# An antibody Fv against a DUF1828 domain-containing protein from Weissella confusa

Target sequence: MRFMAEMIRIDTDVLDNTGEAVPLYVYQTVSLLGERVAITDGVYFVEDLLNAKGQSQLSEDDVKRIKQQLKGTPMTFDTRNHALRLKCSVKEADANITLATKVLERLQNATK

Starting Fv: VH: QVQLVQSGAEVKKPGASVKVSCKASGYTFSSRIISWVRQAPGQGLEWMGVIIADVDDSYAQKLQGRVTMTTDTSTSTAYMELRSLRSDDTAVYYCARMRKDVLYVWGQGTTVTVSS VL: DIQMTQSPSSLSASVGDRVTITCRASEDIKKLLSWYQQKPGKAPKLLIYAAHKLKTGVPSRFSGSGSGTDFTLTISSLQPEDFATYYCQQSKKSETFGQGTKLEIK

Backbone model:
């Protein structure tokens, strides 16, 4: 059984605007459907984007661009806290870490 | 600039609870990944846990016994509640913002004293 | 859990000295290691992340090196403001701090 508060960091091969590896964080959750895993960027993408642009707030155009890149993927964007998140079963976690990495790469390319 | 401002010092009796707040400022999306670290008098840093700002109520650290960590995204505030206090819970409690996997910004600390 | 062991636990040094503090991880943590400085009564401050990268504003006399399990923090020429306790911290799996190294003025 995984601990809910414990978080595992995965370095991706995607580079942010400063040349650093973009991380993904994996943590387990509990739901009525049993044990689940959440995969999140921990708001890293938006923070990096805003720092690169010298802005304090995410524009509505950037929100729309982010949502467009997520269409057809299981990854969601929380418009309140700006986290990128994917929830899946424990069994699917490795495949969805790979998927989330590809989505991050698309987002980086689409917002440069 | 991101700043973390914590609630004031607390004096508690054994068996009570304490809830420390950590308010982030500087960005509307701050307080997203918050670690809590405590330090007993004369001792080293002890990691207590981490919370990711999320709408998933099942994330809370209730399953780790005496500690609950929560967030309120509308006020950019993180909370740590420690229940069933013992004298060895006397410590300075820090919140810290995690960015790029490091504790990049730290709150000023909240002294919690538990005395019988 | 990943244990982090610092060495030495304390040392005394003079202004101008070269100081080396080591940190060892119980398993391979690649370069996912940070160094923090803490002065009495103050919160810790980040000095170095990713084993060798200085946080903006940290003096260049501080340097970090290592990967895998063995890491080093070096202060090339000790200044009066560098007397503090130093902590390493791994971020591969959760967060684990070393026990600290207290650097005192001789």
């Amino acid at each position: 059984m995984r601990f809910m508060a414990e978080m595992i960091r995965i370095d991706t091969d995607v580079l942010d605007n400063t040349g650093e590896a973009v991380p993904l964080y994996v943590y387990q959750t509990v739901s009525l459907l049993g044990e689940r895993v959440a995969i999140t960027d921990g708001v890293y993408f938006v923070e990096d984007l805003l720092n690169a642009k010298g802005q304090s707030q995410l524009s509505e155009d950037d929100v729309k661009r982010i949502k467009q890149q997520l269409k057809g993927t299981p990854m969601t964007f929380d418009t309140r806290n700006h986290a990128l998140r994917l929830k899946c079963s424990v069994k699917e976690a490795d495949a969805n870490i790979t998927l989330a990495t590809k989505v991050l790469e698309r987002l980086q390319n689409a917002t440069k | 600039q991101v700043q973390l401002v914590q609630s004031g010092a607390e004096v508690k009796k054994p068996g009570a609870s304490v809830k420390v707040s950590c308010k982030a400022s500087g960005y509307t999306f701050s307080s997203r990944i918050i670690s809590w670290v405590r330090q007993a008098p004369g001792q080293g840093l002890e990691w207590m846990g981490v919370i990711i700002a999320d709408v998933d109520d099942s994330y809370a650290q209730k399953l780790q016994g005496r500690v609950t960590m929560t967030t309120d995204t509308s006020t950019s505030t993180a909370y740590m509640e420690l229940r069933s206090l013992r004298s060895d819970d006397t410590a300075v409690y820090y919140c810290a913002r995690m960015r790029k996997d490091v504790l990049y910004v730290w709150g000023q600390g909240t002294t919690v004293t538990v005395s019988s | 859990d990943i244990q982090m062991t610092q060495s030495p636990s304390s040392l005394s040094a003079s202004v101008g000295d070269r100081v080396t503090i080591t940190c060892r991880a119980s398993e391979d943590i690649k370069k996912l290691l940070s160094w923090y400085q803490q002065k009495p009564g103050k919160a810790p401050k980040l000095l170095i992340y990713a084993a060798h990268k200085l946080k903006t504003g940290v003096p260049s006399r501080f340097s970090g090196s290592g990967s895998g399990t063995d890491f080093t923090l070096t202060i090339s020429s000790l200044q009066p403001e560098d007397f503090a306790t130093y902590y390493c911290q791994q971020s591969k799996k959760s967060e684990t701090f070393g026990q600290g190294t207290k650097l005192e003025i001789k």

The site on this DUF1828 protein combined strand residues, including R9, D11, Y25, Y27 and R85, with a helical patch bearing Y44, E47 and D48, and loops around M7, E20, G42 and N81. Binder residues are marked HC (heavy chain) or LC (light chain), and unmarked residues belong to the target. Numbering is sequential along each chain. None of these binders was made or assayed, and all structures and outcomes were computed. Each step was compared with the parent, the best design up to that point.

## The R9 region and CDR-H2

Step 1 combined HC D101Q, LC L32F and LC S94F, and the variant was predicted to perform on par with the parent. HC Q101 still lay against R9 and Y25 but lacked the aspartate's salt bridge to R9 and hydrogen bonds to Y25. LC F32 covered R9 as leucine had, whereas LC F94 lost the backbone pairing with M7. New packing of HC K100 on E20 may have offset some of these losses. The replacements were not kept.

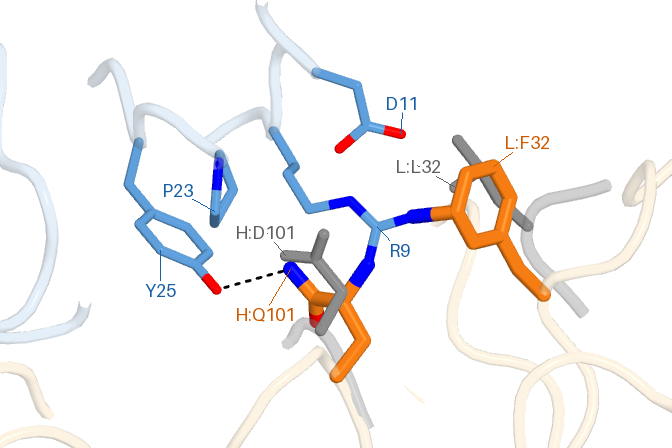
HC D101Q and LC L32F near R9, D11, P23 and Y25, with old side chains gray, new ones orange and target residues blue. Dashes in these pictures mark polar contacts in a single prediction; the text follows the consensus of the predictions, so the two can differ.

For predicted binding, HC D56S in step 2 was detrimental and was discarded. This CDR-H2 aspartate had no persistent partner, and the serine variant could not be placed reliably on the target, so the contacts did not explain the loss.

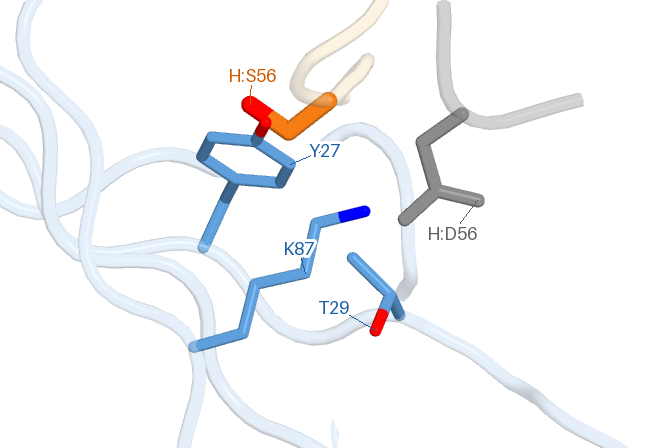
HC D56S, superimposed on the parent's pose, with Y27, T29 and K87.

Step 3 introduced HC Y59V, and predicted affinity was maintained. The tyrosine had only grazed M4 and A5. Valine still grazed A5, and HC Q64 gained contact with F3. The ring seemed to contribute little, and the parent stayed unchanged.

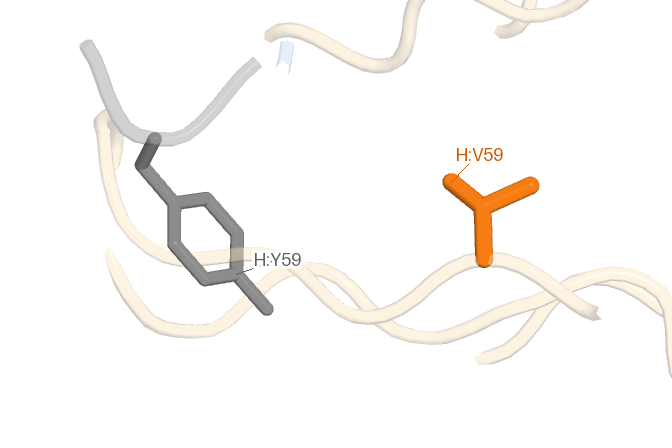
HC Y59V, with the parent superimposed on the new pose.

Step 4 examined LC S91Y, which enhanced modelled binding. The CDR-L3 serine had scarcely reached R9, whereas tyrosine packed against it. An aromatic ring offers a broad surface to an arginine side chain, which probably explained the gain. This variant became the parent.

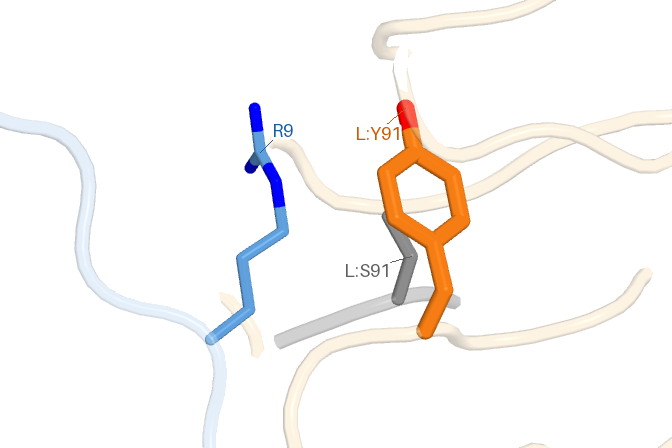
LC S91Y beside R9.

In step 5, the LC L32N variant was predicted to perform as well as the parent. In CDR-L1, asparagine preserved the leucine's packing on R9 and added a hydrogen bond to it. However, the pose shifted, separating HC V50 from M7, HC I52 from Y27 and HC M98 from Y25. The polar gain and the packing losses may have cancelled, and the replacement was not retained.

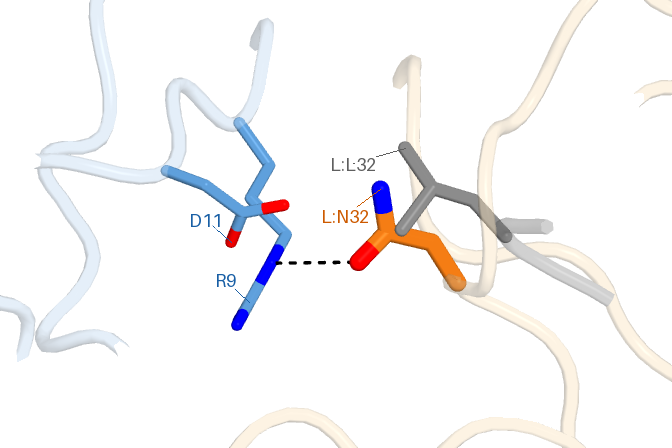
LC L32N with R9 and D11.

## CDR-H2 and the light-chain framework

For predicted binding, HC S58T in step 6 was neutral. Serine had made no lasting contact, while threonine formed a hydrogen bond to the backbone of A5. Such a bond may do little more than replace one to water. The parent was retained.

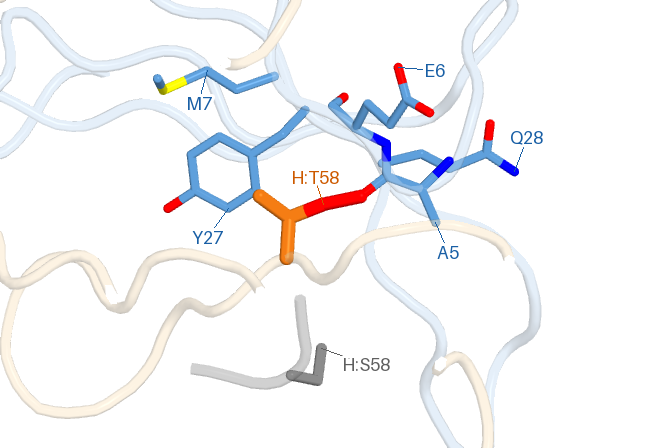
HC S58T near A5, E6, M7 and Y27, with the parent superimposed on the new pose.

Step 7 placed HC S58G at the same position, and expected affinity was maintained. Glycine found no partner either. The pose moved, and HC M98 packing on Y25 and the HC K100 hydrogen bond to T18 disappeared, but so did the close approach of HC D101 to the like-charged D11. Relief of that repulsion may have balanced the losses. Glycine was not adopted.

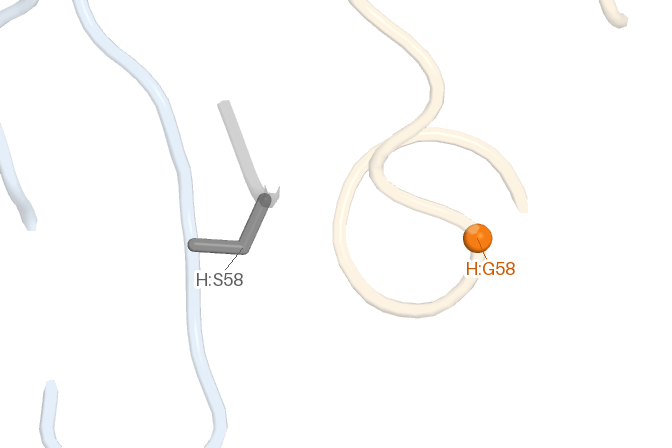
HC S58G, with the parent superimposed on the new pose.

Step 8 examined the framework replacement LC Y49S, which left modelled binding unaffected. Tyrosine had brushed E20, and serine made no regular contact. In the shifted pose, HC R99 gained a salt bridge to D48, while HC R97 lost its bridge to E47, HC M98 left Y25 and HC K100 lost its bond to T18. With no net benefit from this exchange, the parent stood.

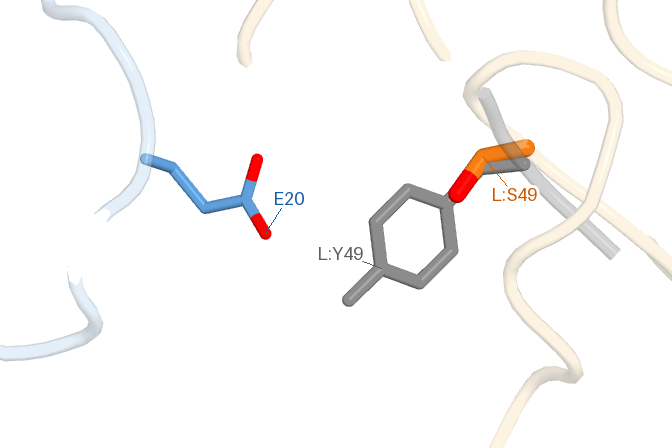
LC Y49S beside E20.

## The strand residues and their charged surroundings

In step 9, the variant carrying HC S58V, HC D101N and LC K92S was predicted to perform better than the parent. HC V58 packed against Y27, giving a previously idle position a hydrophobic contact. In CDR-H3, HC N101 gave up the salt bridge to R9 and packing on R9 and P23, but kept a hydrogen bond to Y25, packed on that ring and no longer set a negative charge beside D11. LC S92 preserved the backbone hydrogen bond to R9, which requires no particular side chain.

The pose also shifted. HC I33 reached V43, HC K100 reached P23 and HC R99 paired with D48, while HC V50, HC R97 and HC M98 lost contact with M7, E47 and Y25, respectively. Packing on Y27 and relief of repulsion were both plausible causes, but no replacement could be credited alone. All three were carried forward.

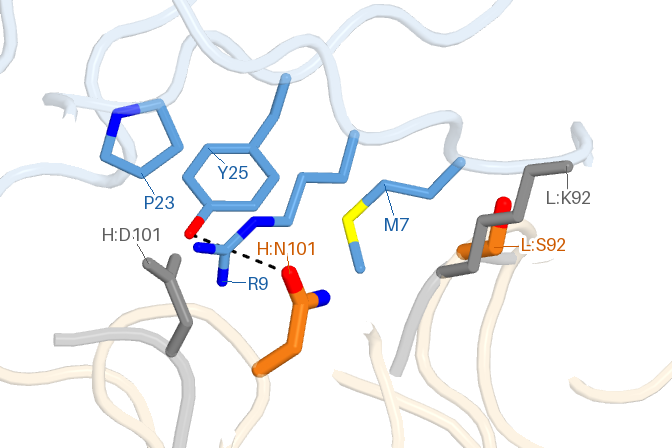
HC D101N and LC K92S with M7, R9, P23 and Y25.

For computed binding, HC V55D in step 10 was neutral. Aspartate turned a marginal CDR-H2 contact with R85 into a salt bridge, and further bridges joined HC D56 to K87 and HC R97 to E47. Meanwhile, HC A53 lost its backbone hydrogen bond to N81. That loss and the cost of desolvating charges may have absorbed the benefit, and valine was kept.

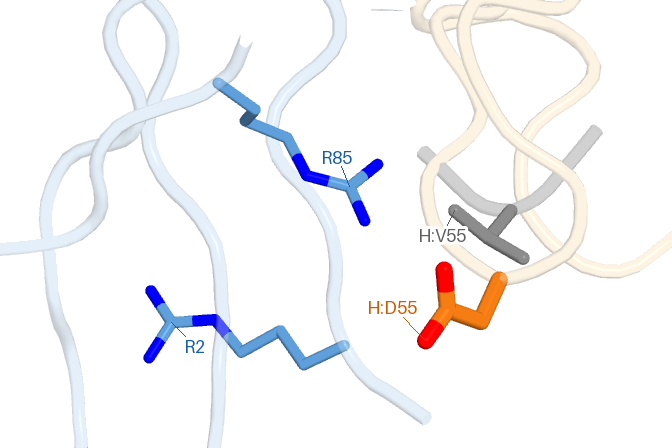
HC V55D with R2 and R85.

Step 11 introduced HC D54T, HC R99Q and LC S92T, and predicted affinity worsened sharply. HC position 54 remained at the fringe of N81, and LC T92 kept the backbone bond to R9. HC Q99, however, lost the arginine's salt bridge to D48 and only skimmed E47. Its neighbour HC K100 lost both its backbone bond to R9 and its packing on P23, although HC N101 gained contact with R9. Removing a positive charge opposite the acidic helix seemed the likeliest cause, but it was not isolated. The variant was discarded.

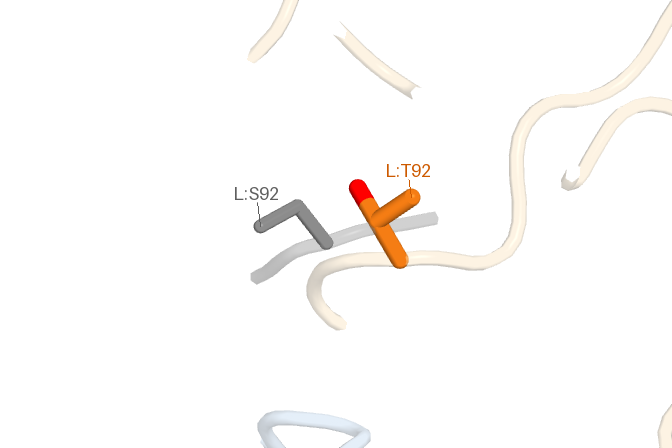
Close-up of LC S92T.

Step 12 examined LC Y49W, and modelled binding was unaffected. Despite its size, tryptophan did not preserve even the tyrosine's faint contact with E20. Elsewhere, HC V58 gained packing on E6 and HC K100 lost it on P23. The parent did not change.

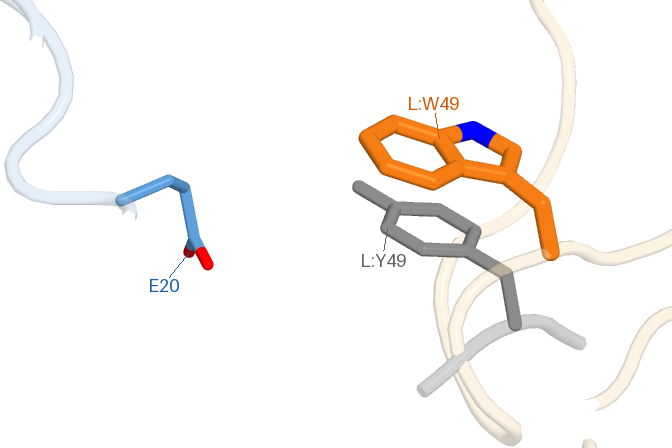
LC Y49W beside E20.

In step 13, the LC Y49I variant was predicted to perform on par with the parent and was set aside. Isoleucine also failed to engage E20 or any other target residue. Small polar, aromatic and branched side chains had now given the same outcome, suggesting that this position lay outside the working interface.

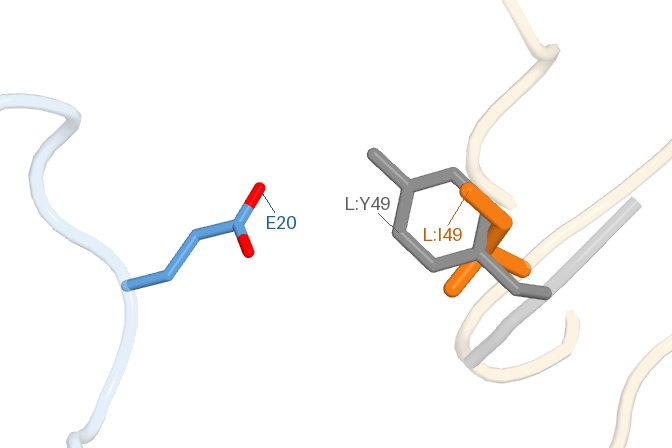
LC Y49I beside E20.

For predicted binding, the combination of HC Y59W, HC N101V and LC Y91W in step 14 was detrimental. HC W59 exchanged a glancing contact with M4 for one with R2, and LC W91 rested on R9 as tyrosine had. HC V101 lost both the hydrogen bond and the packing with Y25, and merely brushed R9. HC R99 switched from D48 to E47, which HC R97 also engaged, and HC V58 reached M4, while HC I33 left V43 and HC K100 left P23. Losing the polar partner of Y25 was a reasonable but unproven explanation. None of the replacements was kept.

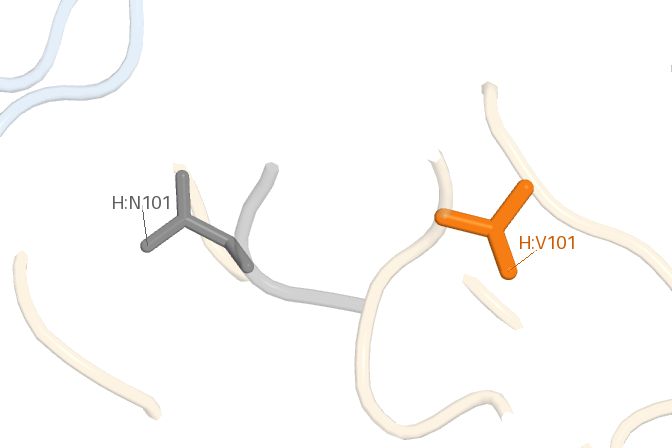
HC N101V, with the parent superimposed on the new pose.

## CDR-L1, CDR-H1 and neighbouring contacts

Step 15 introduced LC L32N into the current parent, and predicted affinity improved. Leucine had only packed on R9, whereas asparagine did so while hydrogen bonding to both R9 and D11. HC V50 also regained M7. In step 5, the same replacement had made no bond to D11 and had cost heavy-chain packing. Its value therefore appeared to depend on the step 9 replacements, perhaps because HC D101N had removed a negative charge near D11. This variant became the parent.

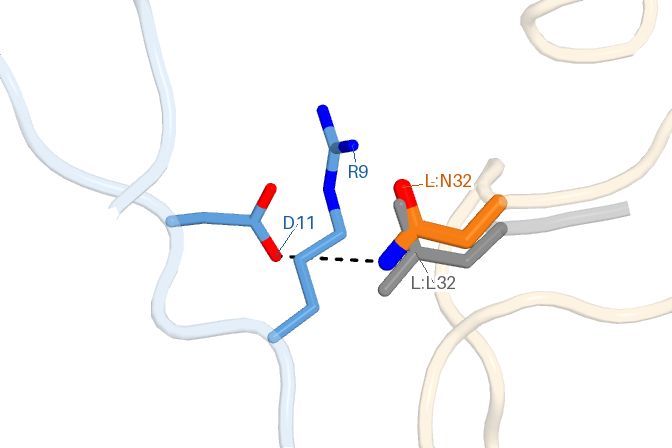
LC L32N with R9 and D11.

Step 16 examined HC I33W, which enhanced modelled binding. The CDR-H1 isoleucine had rested on G42 alone. Tryptophan spanned M7, Y25, G42 and Y44, and hydrogen bonded to Y44 and the backbone of G42. A large ring system bearing a polar NH probably suited this partly aromatic surface. As the pose adjusted, HC R32, HC D54 and HC V55 engaged N81, while packing was lost between HC V50 and M7, HC I52 and Y27, and LC N32 and R9. The replacement was carried forward.

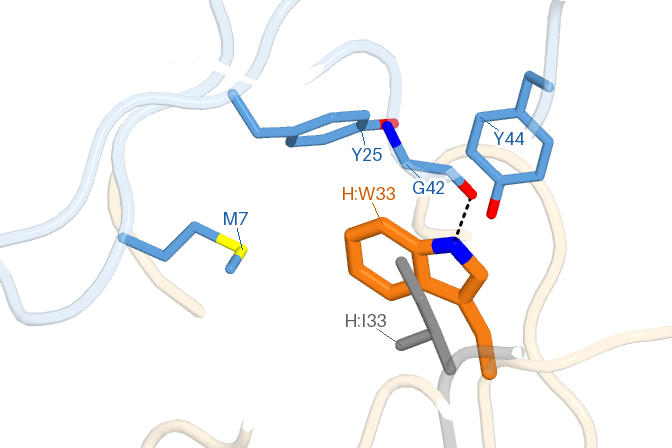
HC I33W with M7, Y25, G42 and Y44.

In step 17, the variant with HC R32E, HC V58T and LC Y91H was predicted to perform far worse than the parent. HC R32 had packed on V43 and N81 and bonded to the N81 backbone, but glutamate held no stable contact. Threonine, similar to valine in shape but polar, lost the packing of HC V58 on E6, M7 and Y27. LC H91 hardly reached R9, which tyrosine had covered. The pose shifted, and although LC N32 regained packing on R9, HC W33 lost its bond to Y44 and HC V55 left N81 and A83. Several regions weakened together, so the loss could not be assigned to one replacement. The variant was discarded.

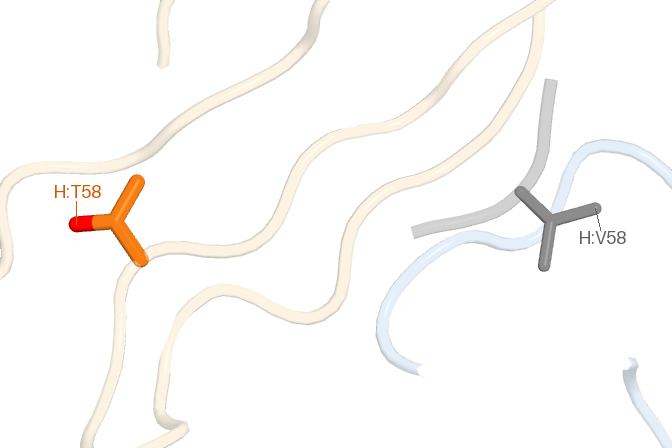
HC V58T, with the parent superimposed on the new pose.

## The interface as a whole

The best design was the product of step 16. It carried HC I33W, HC S58V, HC D101N, LC L32N, LC S91Y and LC K92S, had a confidently modelled interface, and was predicted to bind far better than the starting Fv.

Final Fv: VH: QVQLVQSGAEVKKPGASVKVSCKASGYTFSSRWISWVRQAPGQGLEWMGVIIADVDDVYAQKLQGRVTMTTDTSTSTAYMELRSLRSDDTAVYYCARMRKNVLYVWGQGTTVTVSS VL: DIQMTQSPSSLSASVGDRVTITCRASEDIKKNLSWYQQKPGKAPKLLIYAAHKLKTGVPSRFSGSGSGTDFTLTISSLQPEDFATYYCQQYSKSETFGQGTKLEIK

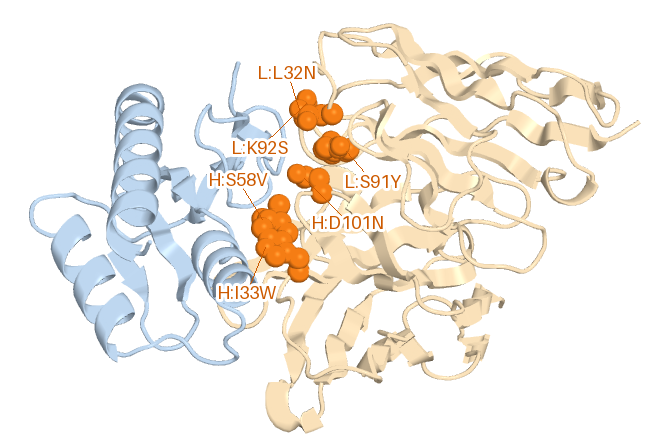
The final complex, with the target pale blue, the binder pale orange and side chains that differ from the start as orange spheres.

The predictions most clearly favored tryptophan at HC 33 against M7, Y25, G42 and Y44, tyrosine at LC 91 against R9, and, in a suitable background, asparagine at LC 32 bonding to R9 and D11. Combined replacements gave less direct support for a small hydrophobic residue at HC 58 near Y27, a neutral amide at HC 101 beside Y25, arginine at HC 32 near N81, and a positive charge at HC 99 facing E47 and D48. The final model also included salt bridges from HC K100 to D16 and D48, backbone pairing of LC 92 with R9 and LC 94 with M7, and contacts with Y27 and R85 from HC D56, where serine had been unfavorable.

The predictions argued against combinations that removed those arginines, made HC 58 polar once it was packed, or left HC 101 unable to bond to Y25. They gave no reward for varying the peripheral LC 49, shrinking HC 59 or adding a salt bridge at HC 55. Overall, they favored aromatic packing and neutral hydrogen-bonding groups around R9 and Y25, with positive charge directed at the acidic helix.